Scientist: The target is the TetR family transcriptional regulator C-terminal domain-containing protein from Enterobacter agglomerans: MFESHLPSAPDATWQLYASFWQMAAHHEAYAALAEEMTAAGQALVEGIIRDGVTDGTLRCADIPRTARQISAMLNGYADLLTINPSEKKASEGMADLTQFIDHLLS

The starting nanobody, numbered sequentially rather than by an antibody scheme, is: QVQLVESGGGLVQAGGSLRLSCAASGSISIVNFFGWYRQAPGKQRDFLAVISLSGITVYADSVKGRFTISRDNAKNTAYLQMNSLKVEDTAVYYCAAILYPALGLGYWGQGTQVTVSS

In silico complex, binder last:
Amino acid sequence: MFESHLPSAPDATWQLYASFWQMAAHHEAYAALAEEMTAAGQALVEGIIRDGVTDGTLRCADIPRTARQISAMLNGYADLLTINPSEKKASEGMADLTQFIDHLLS
Amino acid sequence: QVQLVESGGGLVQAGGSLRLSCAASGSISIVNFFGWYRQAPGKQRDFLAVISLSGITVYADSVKGRFTISRDNAKNTAYLQMNSLKVEDTAVYYCAAILYPALGLGYWGQGTQVTVSS
Repeated sequence: MFESHLPSAPDATWQLYASFWQMAAHHEAYAALAEEMTAAGQALVEGIIRDGVTDGTLRCADIPRTARQISAMLNGYADLLTINPSEKKASEGMADLTQFIDHLLS
Repeated sequence: QVQLVESGGGLVQAGGSLRLSCAASGSISIVNFFGWYRQAPGKQRDFLAVISLSGITVYADSVKGRFTISRDNAKNTAYLQMNSLKVEDTAVYYCAAILYPALGLGYWGQGTQVTVSS
């Protein structure tokens, strides 16, 4: 499943992600990279859902759509934490994500 | 589990060149995004370059024009060609396999030391 907590402080990989969104408006190469990262992230989530449906631990009728929804929520909460990270905000975001994901895959 | 092993670090004179390698192995058949980072003593780990599976590259301004990231998909290996090295490039260089940046999901190598002498 989703193993990580939302970060309470940026690490180098997360800083890379945040900087790409900042720069995408200014360069085609950055925008193209950000689109590829978004697609790869969605494919990762789809694979997790598909494995769970196959082994009977998850229920999901529309895997691509549900993966887009989960990815959008993950990215949205991560973006908010980029601006002003804290452990309290990360814990609240993880709780919200867990509730939404459980609802979507029940 | 993905393991990343960096190699190619060492001592080099200012103005010189080094080529770093990062070989990925383990339970992933191919790494979608390789990144190179570095960390000087007492500083945060800095982004240098990233390459996607399709070959899109992005560089930090501080190294653009001097460093070139590349990859060999058949070997699941990334490279960092470092030219015109400066004393301020002295750092531990880390390879990353980047899976889902919003969650901090990825793998790090253990790092390779690059020392640039004047």

Colleague: Every structure here, and every gain, loss or lack of change, is computed rather than measured.

Scientist: What does A102E do in the binder's CDR3?

Colleague: It is predicted to impair binding. Alanine rests against target Y17, whereas glutamate meets target L74 and hydrogen-bonds to N75. The binder shifts, and its framework residues Y37 and R45 leave target A12, so the new bond may not repay the cost of fitting a larger, charged group.

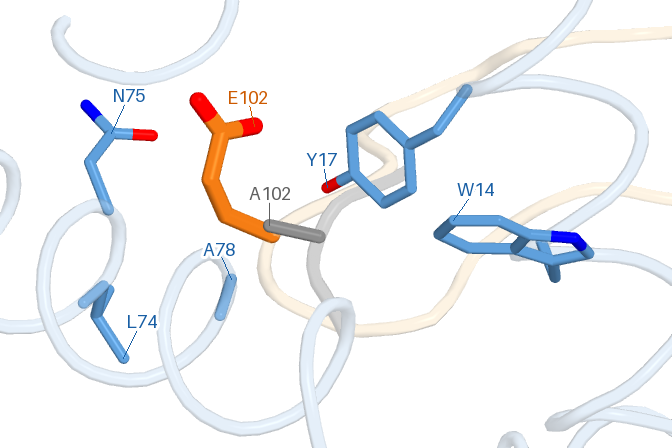
A102E is shown with the old side chain gray, the new one orange, and target W14, Y17, L74, N75 and A78 blue. These views use one predicted model apiece and draw its polar contacts as dashes; the text counts only contacts that most of the models share.

Scientist: What about S52T, in CDR2?

Colleague: That edit is computed to be unfavorable. Threonine keeps serine's hydrogen bond to target E36 and adds packing there, while binder I98 loses target L16. The extra methyl may crowd the site, though the contacts give no clear cause.

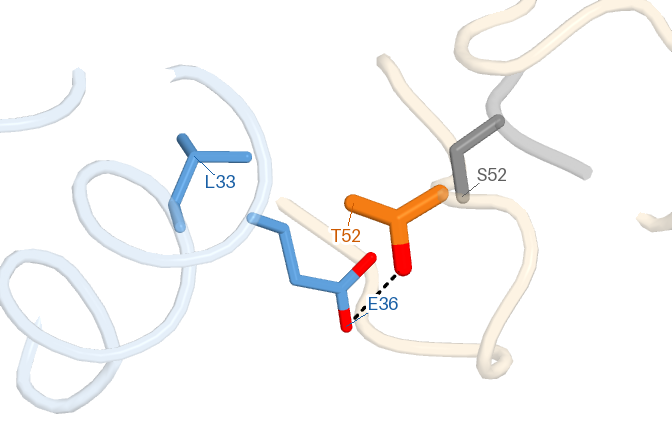
S52T appears beside target L33 and E36.

Scientist: How does Y100R fare in CDR3?

Colleague: It is predicted to impair binding. Tyrosine lies against target G41, L44, V45 and L74 and hydrogen-bonds to S71. Arginine finds no lasting partner, and neighboring binder residues A102 and L103 lose their original packing. This largely nonpolar patch seems to suit a ring better than a flexible, charged chain.

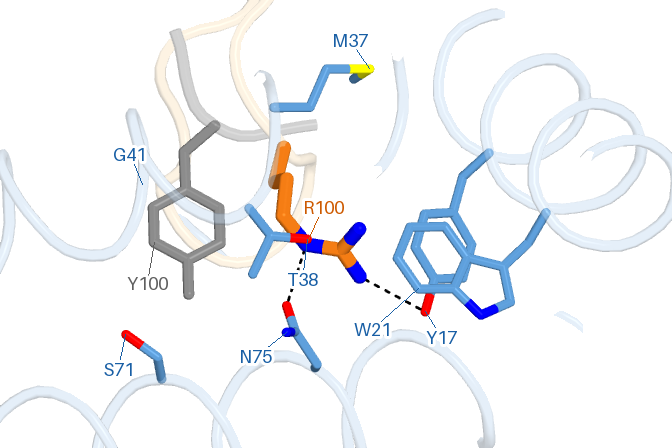
Y100R is drawn with target residues including M37, G41, S71 and N75.

Scientist: And L53D, in CDR2?

Colleague: The computed effect is neutral, so the starting design remains the reference. Leucine only grazes target E36. Aspartate puts a like charge nearby without an evident penalty, perhaps because water screens the repulsion.

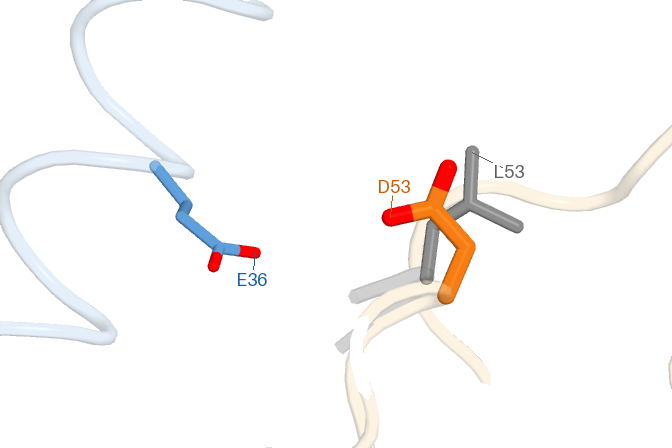
L53D is shown with target E36.

Scientist: What happens with T57A in the same loop?

Colleague: Predicted binding is essentially unchanged. Threonine and alanine both just brush target A29, so there is probably little to lose by trimming this side chain.

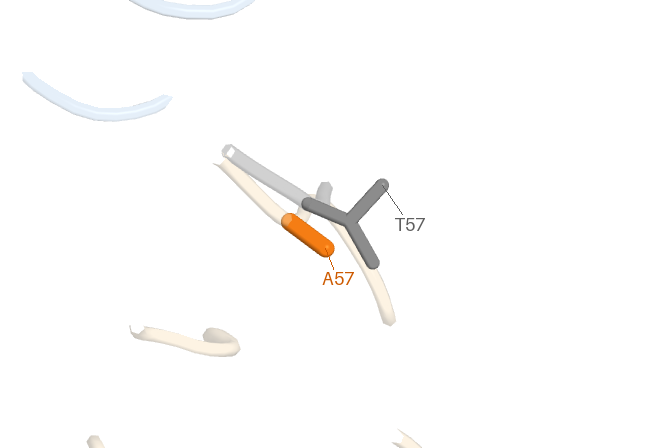
T57A is shown with no target residue close enough to draw.

Scientist: Back in CDR3, what does Y100W do?

Colleague: It is computed to be neutral. Tryptophan covers the same target patch of G41, L44, V45 and L74, adds packing against S71 and N75, and hydrogen-bonds to N75 instead of S71. Either aromatic side chain appears to serve, but the reference keeps tyrosine.

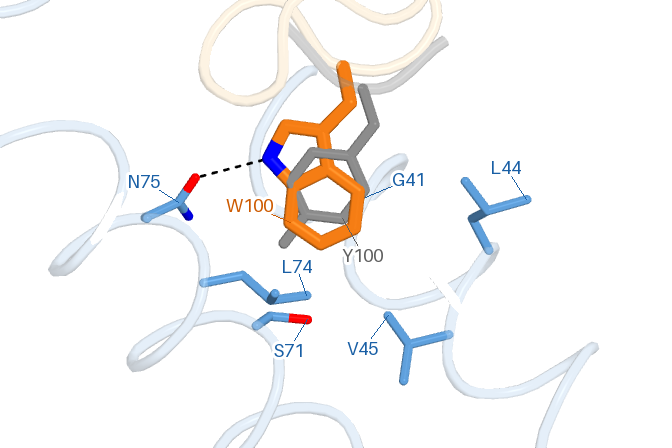
Y100W appears among target G41, L44, V45, S71, L74 and N75.

Scientist: How about T57R in CDR2?

Colleague: This design is predicted to bind about as well as the reference. Arginine, like threonine, hardly reaches target A29. The backbone of binder S54 gains a hydrogen bond to target E36, with no apparent net benefit.

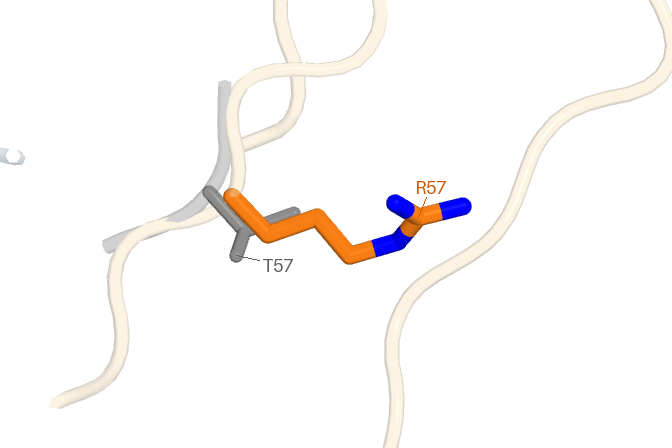
T57R is pictured without target residues, as none is close enough.

Scientist: What comes of L105S in CDR3?

Colleague: It is computed to be unfavorable. Leucine skims target S4 and serine skims H5, so the direct contacts explain little. Binder R45 loses target A12 and binder A102 loses target Y17, suggesting that leucine helps position the loop.

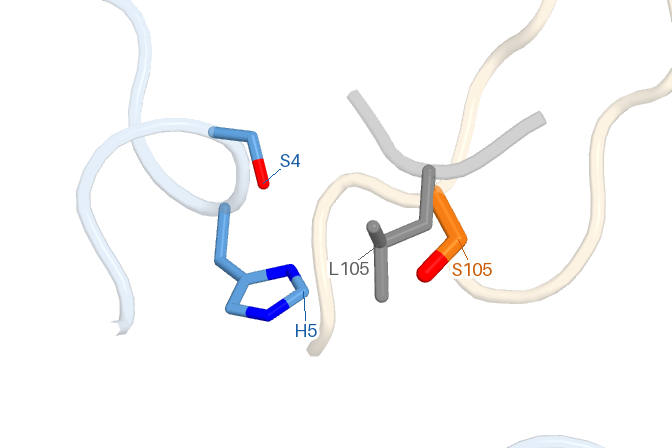
L105S is shown near target S4 and H5.

Scientist: And S54P, in CDR2?

Colleague: That is predicted to impair binding severely. Serine hydrogen-bonds to target E36, but with proline the binder cannot be placed reliably. Proline lacks both the hydroxyl and the backbone NH and restricts the loop's shape, any of which could matter.

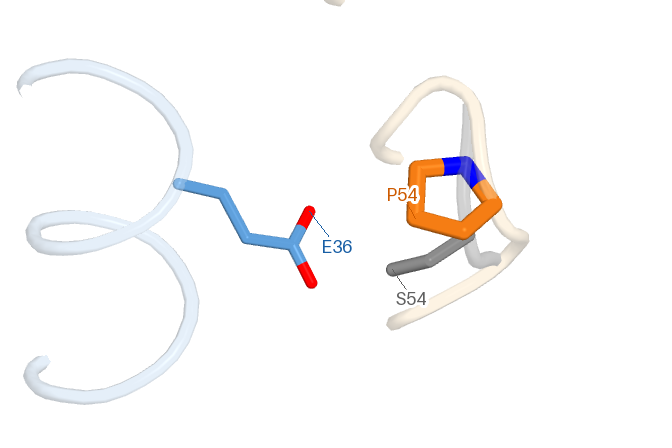
S54P is drawn with target E36.

Scientist: What does F33H do in CDR1?

Colleague: The edit is computed to be unfavorable. Phenylalanine sits against L33, E36, M37 and A40 on a target helix, while the histidine design has no dependable bound arrangement. A smaller, more polar ring presumably matches this mostly hydrophobic surface less well.

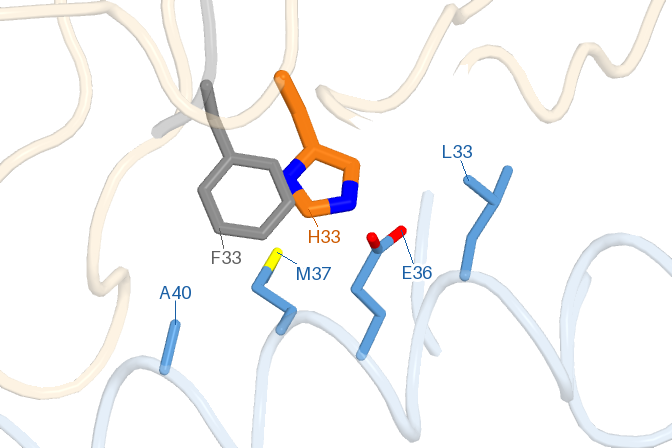
F33H appears with target L33, E36, M37 and A40.

Scientist: How does I56V compare, in CDR2?

Colleague: It makes no appreciable difference to predicted binding. Valine preserves isoleucine's packing against target A32 and L33, so the extra carbon seems dispensable.

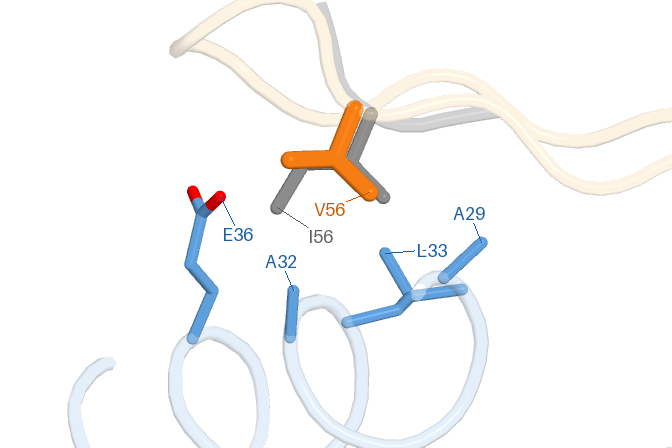
I56V is shown alongside target A29, A32, L33 and E36.

Scientist: What about S52N in that loop?

Colleague: It is computed to be strongly unfavorable. Where serine hydrogen-bonds to target E36, asparagine yields no trustworthy model of the complex. Its amide can form hydrogen bonds too, so size and geometry probably matter beyond polarity.

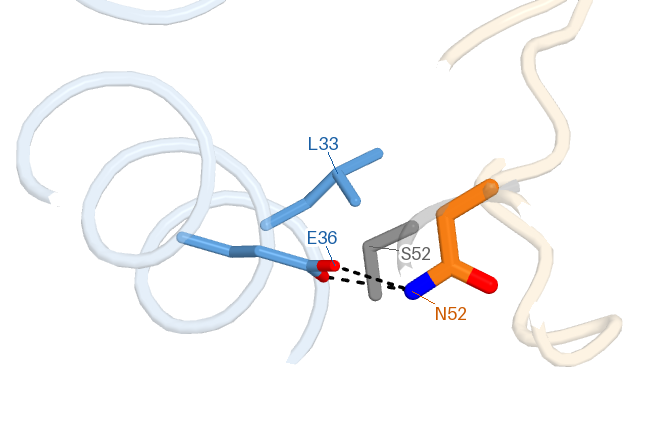
S52N is pictured with target L33 and E36.

Scientist: And V58N, further along CDR2?

Colleague: This edit is predicted to impair binding. Valine nestles against target Y30 and L33, and with asparagine the binder's placement becomes uncertain. Burying an amide against those side chains would likely be costly.

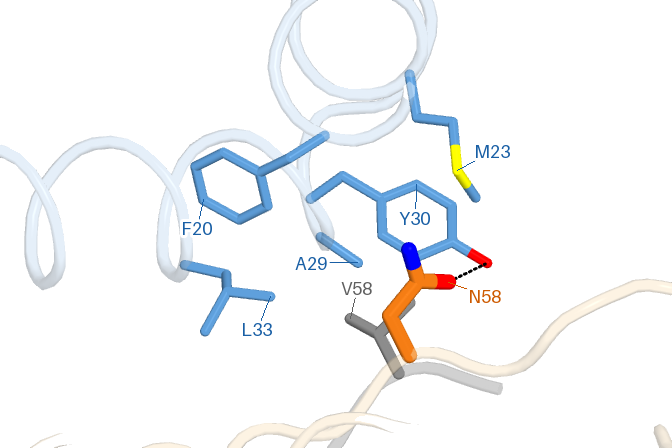
V58N appears with target residues including A29, Y30 and L33.

Scientist: What is the result for S52R?

Colleague: It is predicted to impair binding greatly. Arginine could in principle replace serine's hydrogen bond with a salt bridge to target E36, but no reliable complex emerges. Together with threonine and asparagine, it suggests little room for anything larger than serine. The reference is still the starting design.

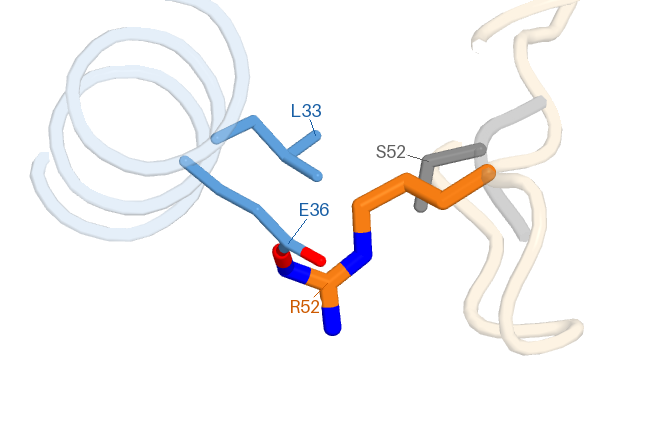
S52R is drawn beside target L33 and E36.

Scientist: What does G106D do in CDR3?

Colleague: It is computed to be favorable, and this design becomes the reference. Glycine has no persistent target contact, and aspartate only lightly touches target T13 and Y17. Elsewhere, binder V58 gains target A29, binder P101 gains target W14, and the backbone of binder S54 hydrogen-bonds to target E36. Binder Y37 and R45 leave target A12, and binder I98 leaves target L16. The benefit may come from this broader resettling more than from aspartate's own contacts.

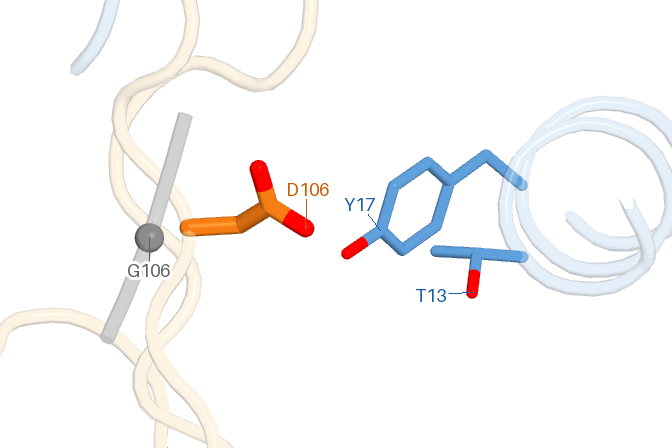
G106D is shown with target T13 and Y17.

Scientist: With G106D in place, how does Y59R fare in CDR2?

Colleague: It is predicted to improve binding, so the reference now carries G106D/Y59R. Tyrosine in the G106D design makes only glancing contact with target Y30, and so does arginine. The contacts do not explain the gain.

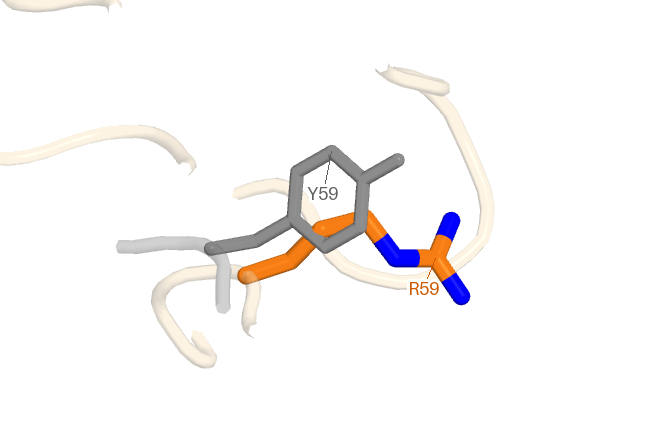
Y59R appears with no target residue near enough to include.

Scientist: What about A102S in CDR3 of that reference?

Colleague: It is computed to be highly unfavorable. Alanine here touches target L74 and shares a backbone-to-backbone hydrogen bond with target H5. Serine loses that bond, keeps L74, and adds packing against target W14 and a hydrogen bond to N75. Contacts also change at binder R45, F47 and V50. As with glutamate, a polar group reaching target N75 may pull the binder out of a better arrangement.

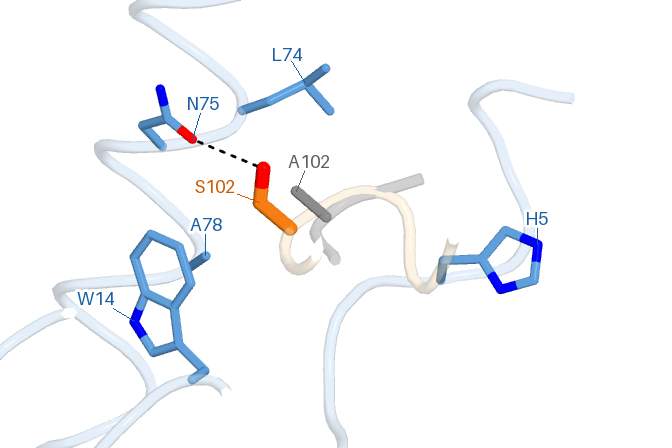
A102S is drawn among target H5, W14, L74, N75 and A78.

Scientist: And P101V, next door?

Colleague: That edit is predicted to impair binding. Proline lies against target W14 and Y17, while valine keeps W14 but trades Y17 for T13. Binder R45, F47 and V50 lose target L16, Y30 and L33, respectively. Proline's rigidity may hold CDR3 in a shape that supports the wider interface.

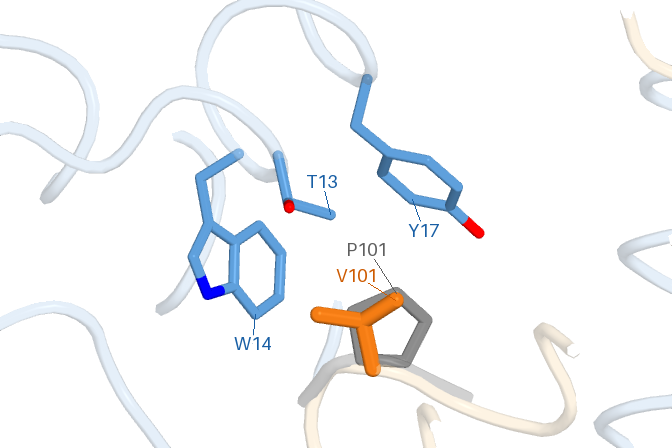
P101V is shown beside target T13, W14 and Y17.

Scientist: Which design is best overall?

Colleague: G106D/Y59R is predicted to improve binding greatly over the start, although confidence in its modelled interface is only moderate. Its sequence is: QVQLVESGGGLVQAGGSLRLSCAASGSISIVNFFGWYRQAPGKQRDFLAVISLSGITVRADSVKGRFTISRDNAKNTAYLQMNSLKVEDTAVYYCAAILYPALGLDYWGQGTQVTVSS

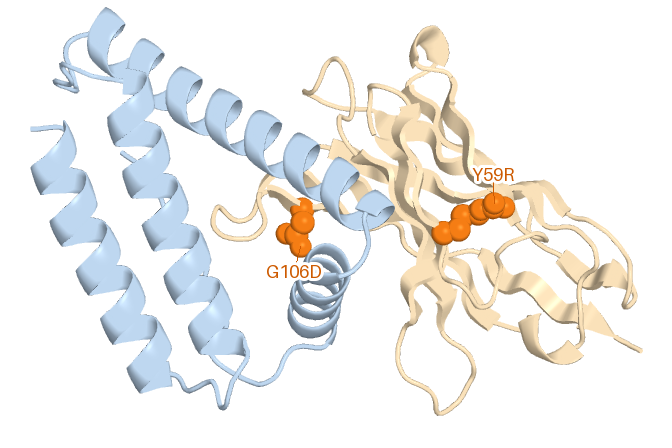
The whole final complex shows the target in pale blue and the binder in pale orange, with the G106D/Y59R side chains as orange spheres.

Scientist: So what does this target want from a binder?

Colleague: The predictions favor hydrophobic cover around target L33, supplied by binder F33, V58 and either isoleucine or valine at 56. Beside it, they favor small serines at binder 52 and 54, hydrogen-bonding to target E36.

In CDR3, they favor tyrosine or tryptophan at 100 against target G41, V45 and L74, with proline at 101, alanine at 102 and leucine at 105. They also prefer aspartate at 106, which hydrogen-bonds to target Y17 in the final model, and, for unclear reasons, arginine at 59 in CDR2.

Binder positions 53 and 57 tolerate the edits tried. The predictions argue against extra bulk at 52, proline at 54, arginine at 100, valine at 101, and more polar side chains at 33, 58, 102 or 105, even when, as at 102, they offer a new hydrogen bond.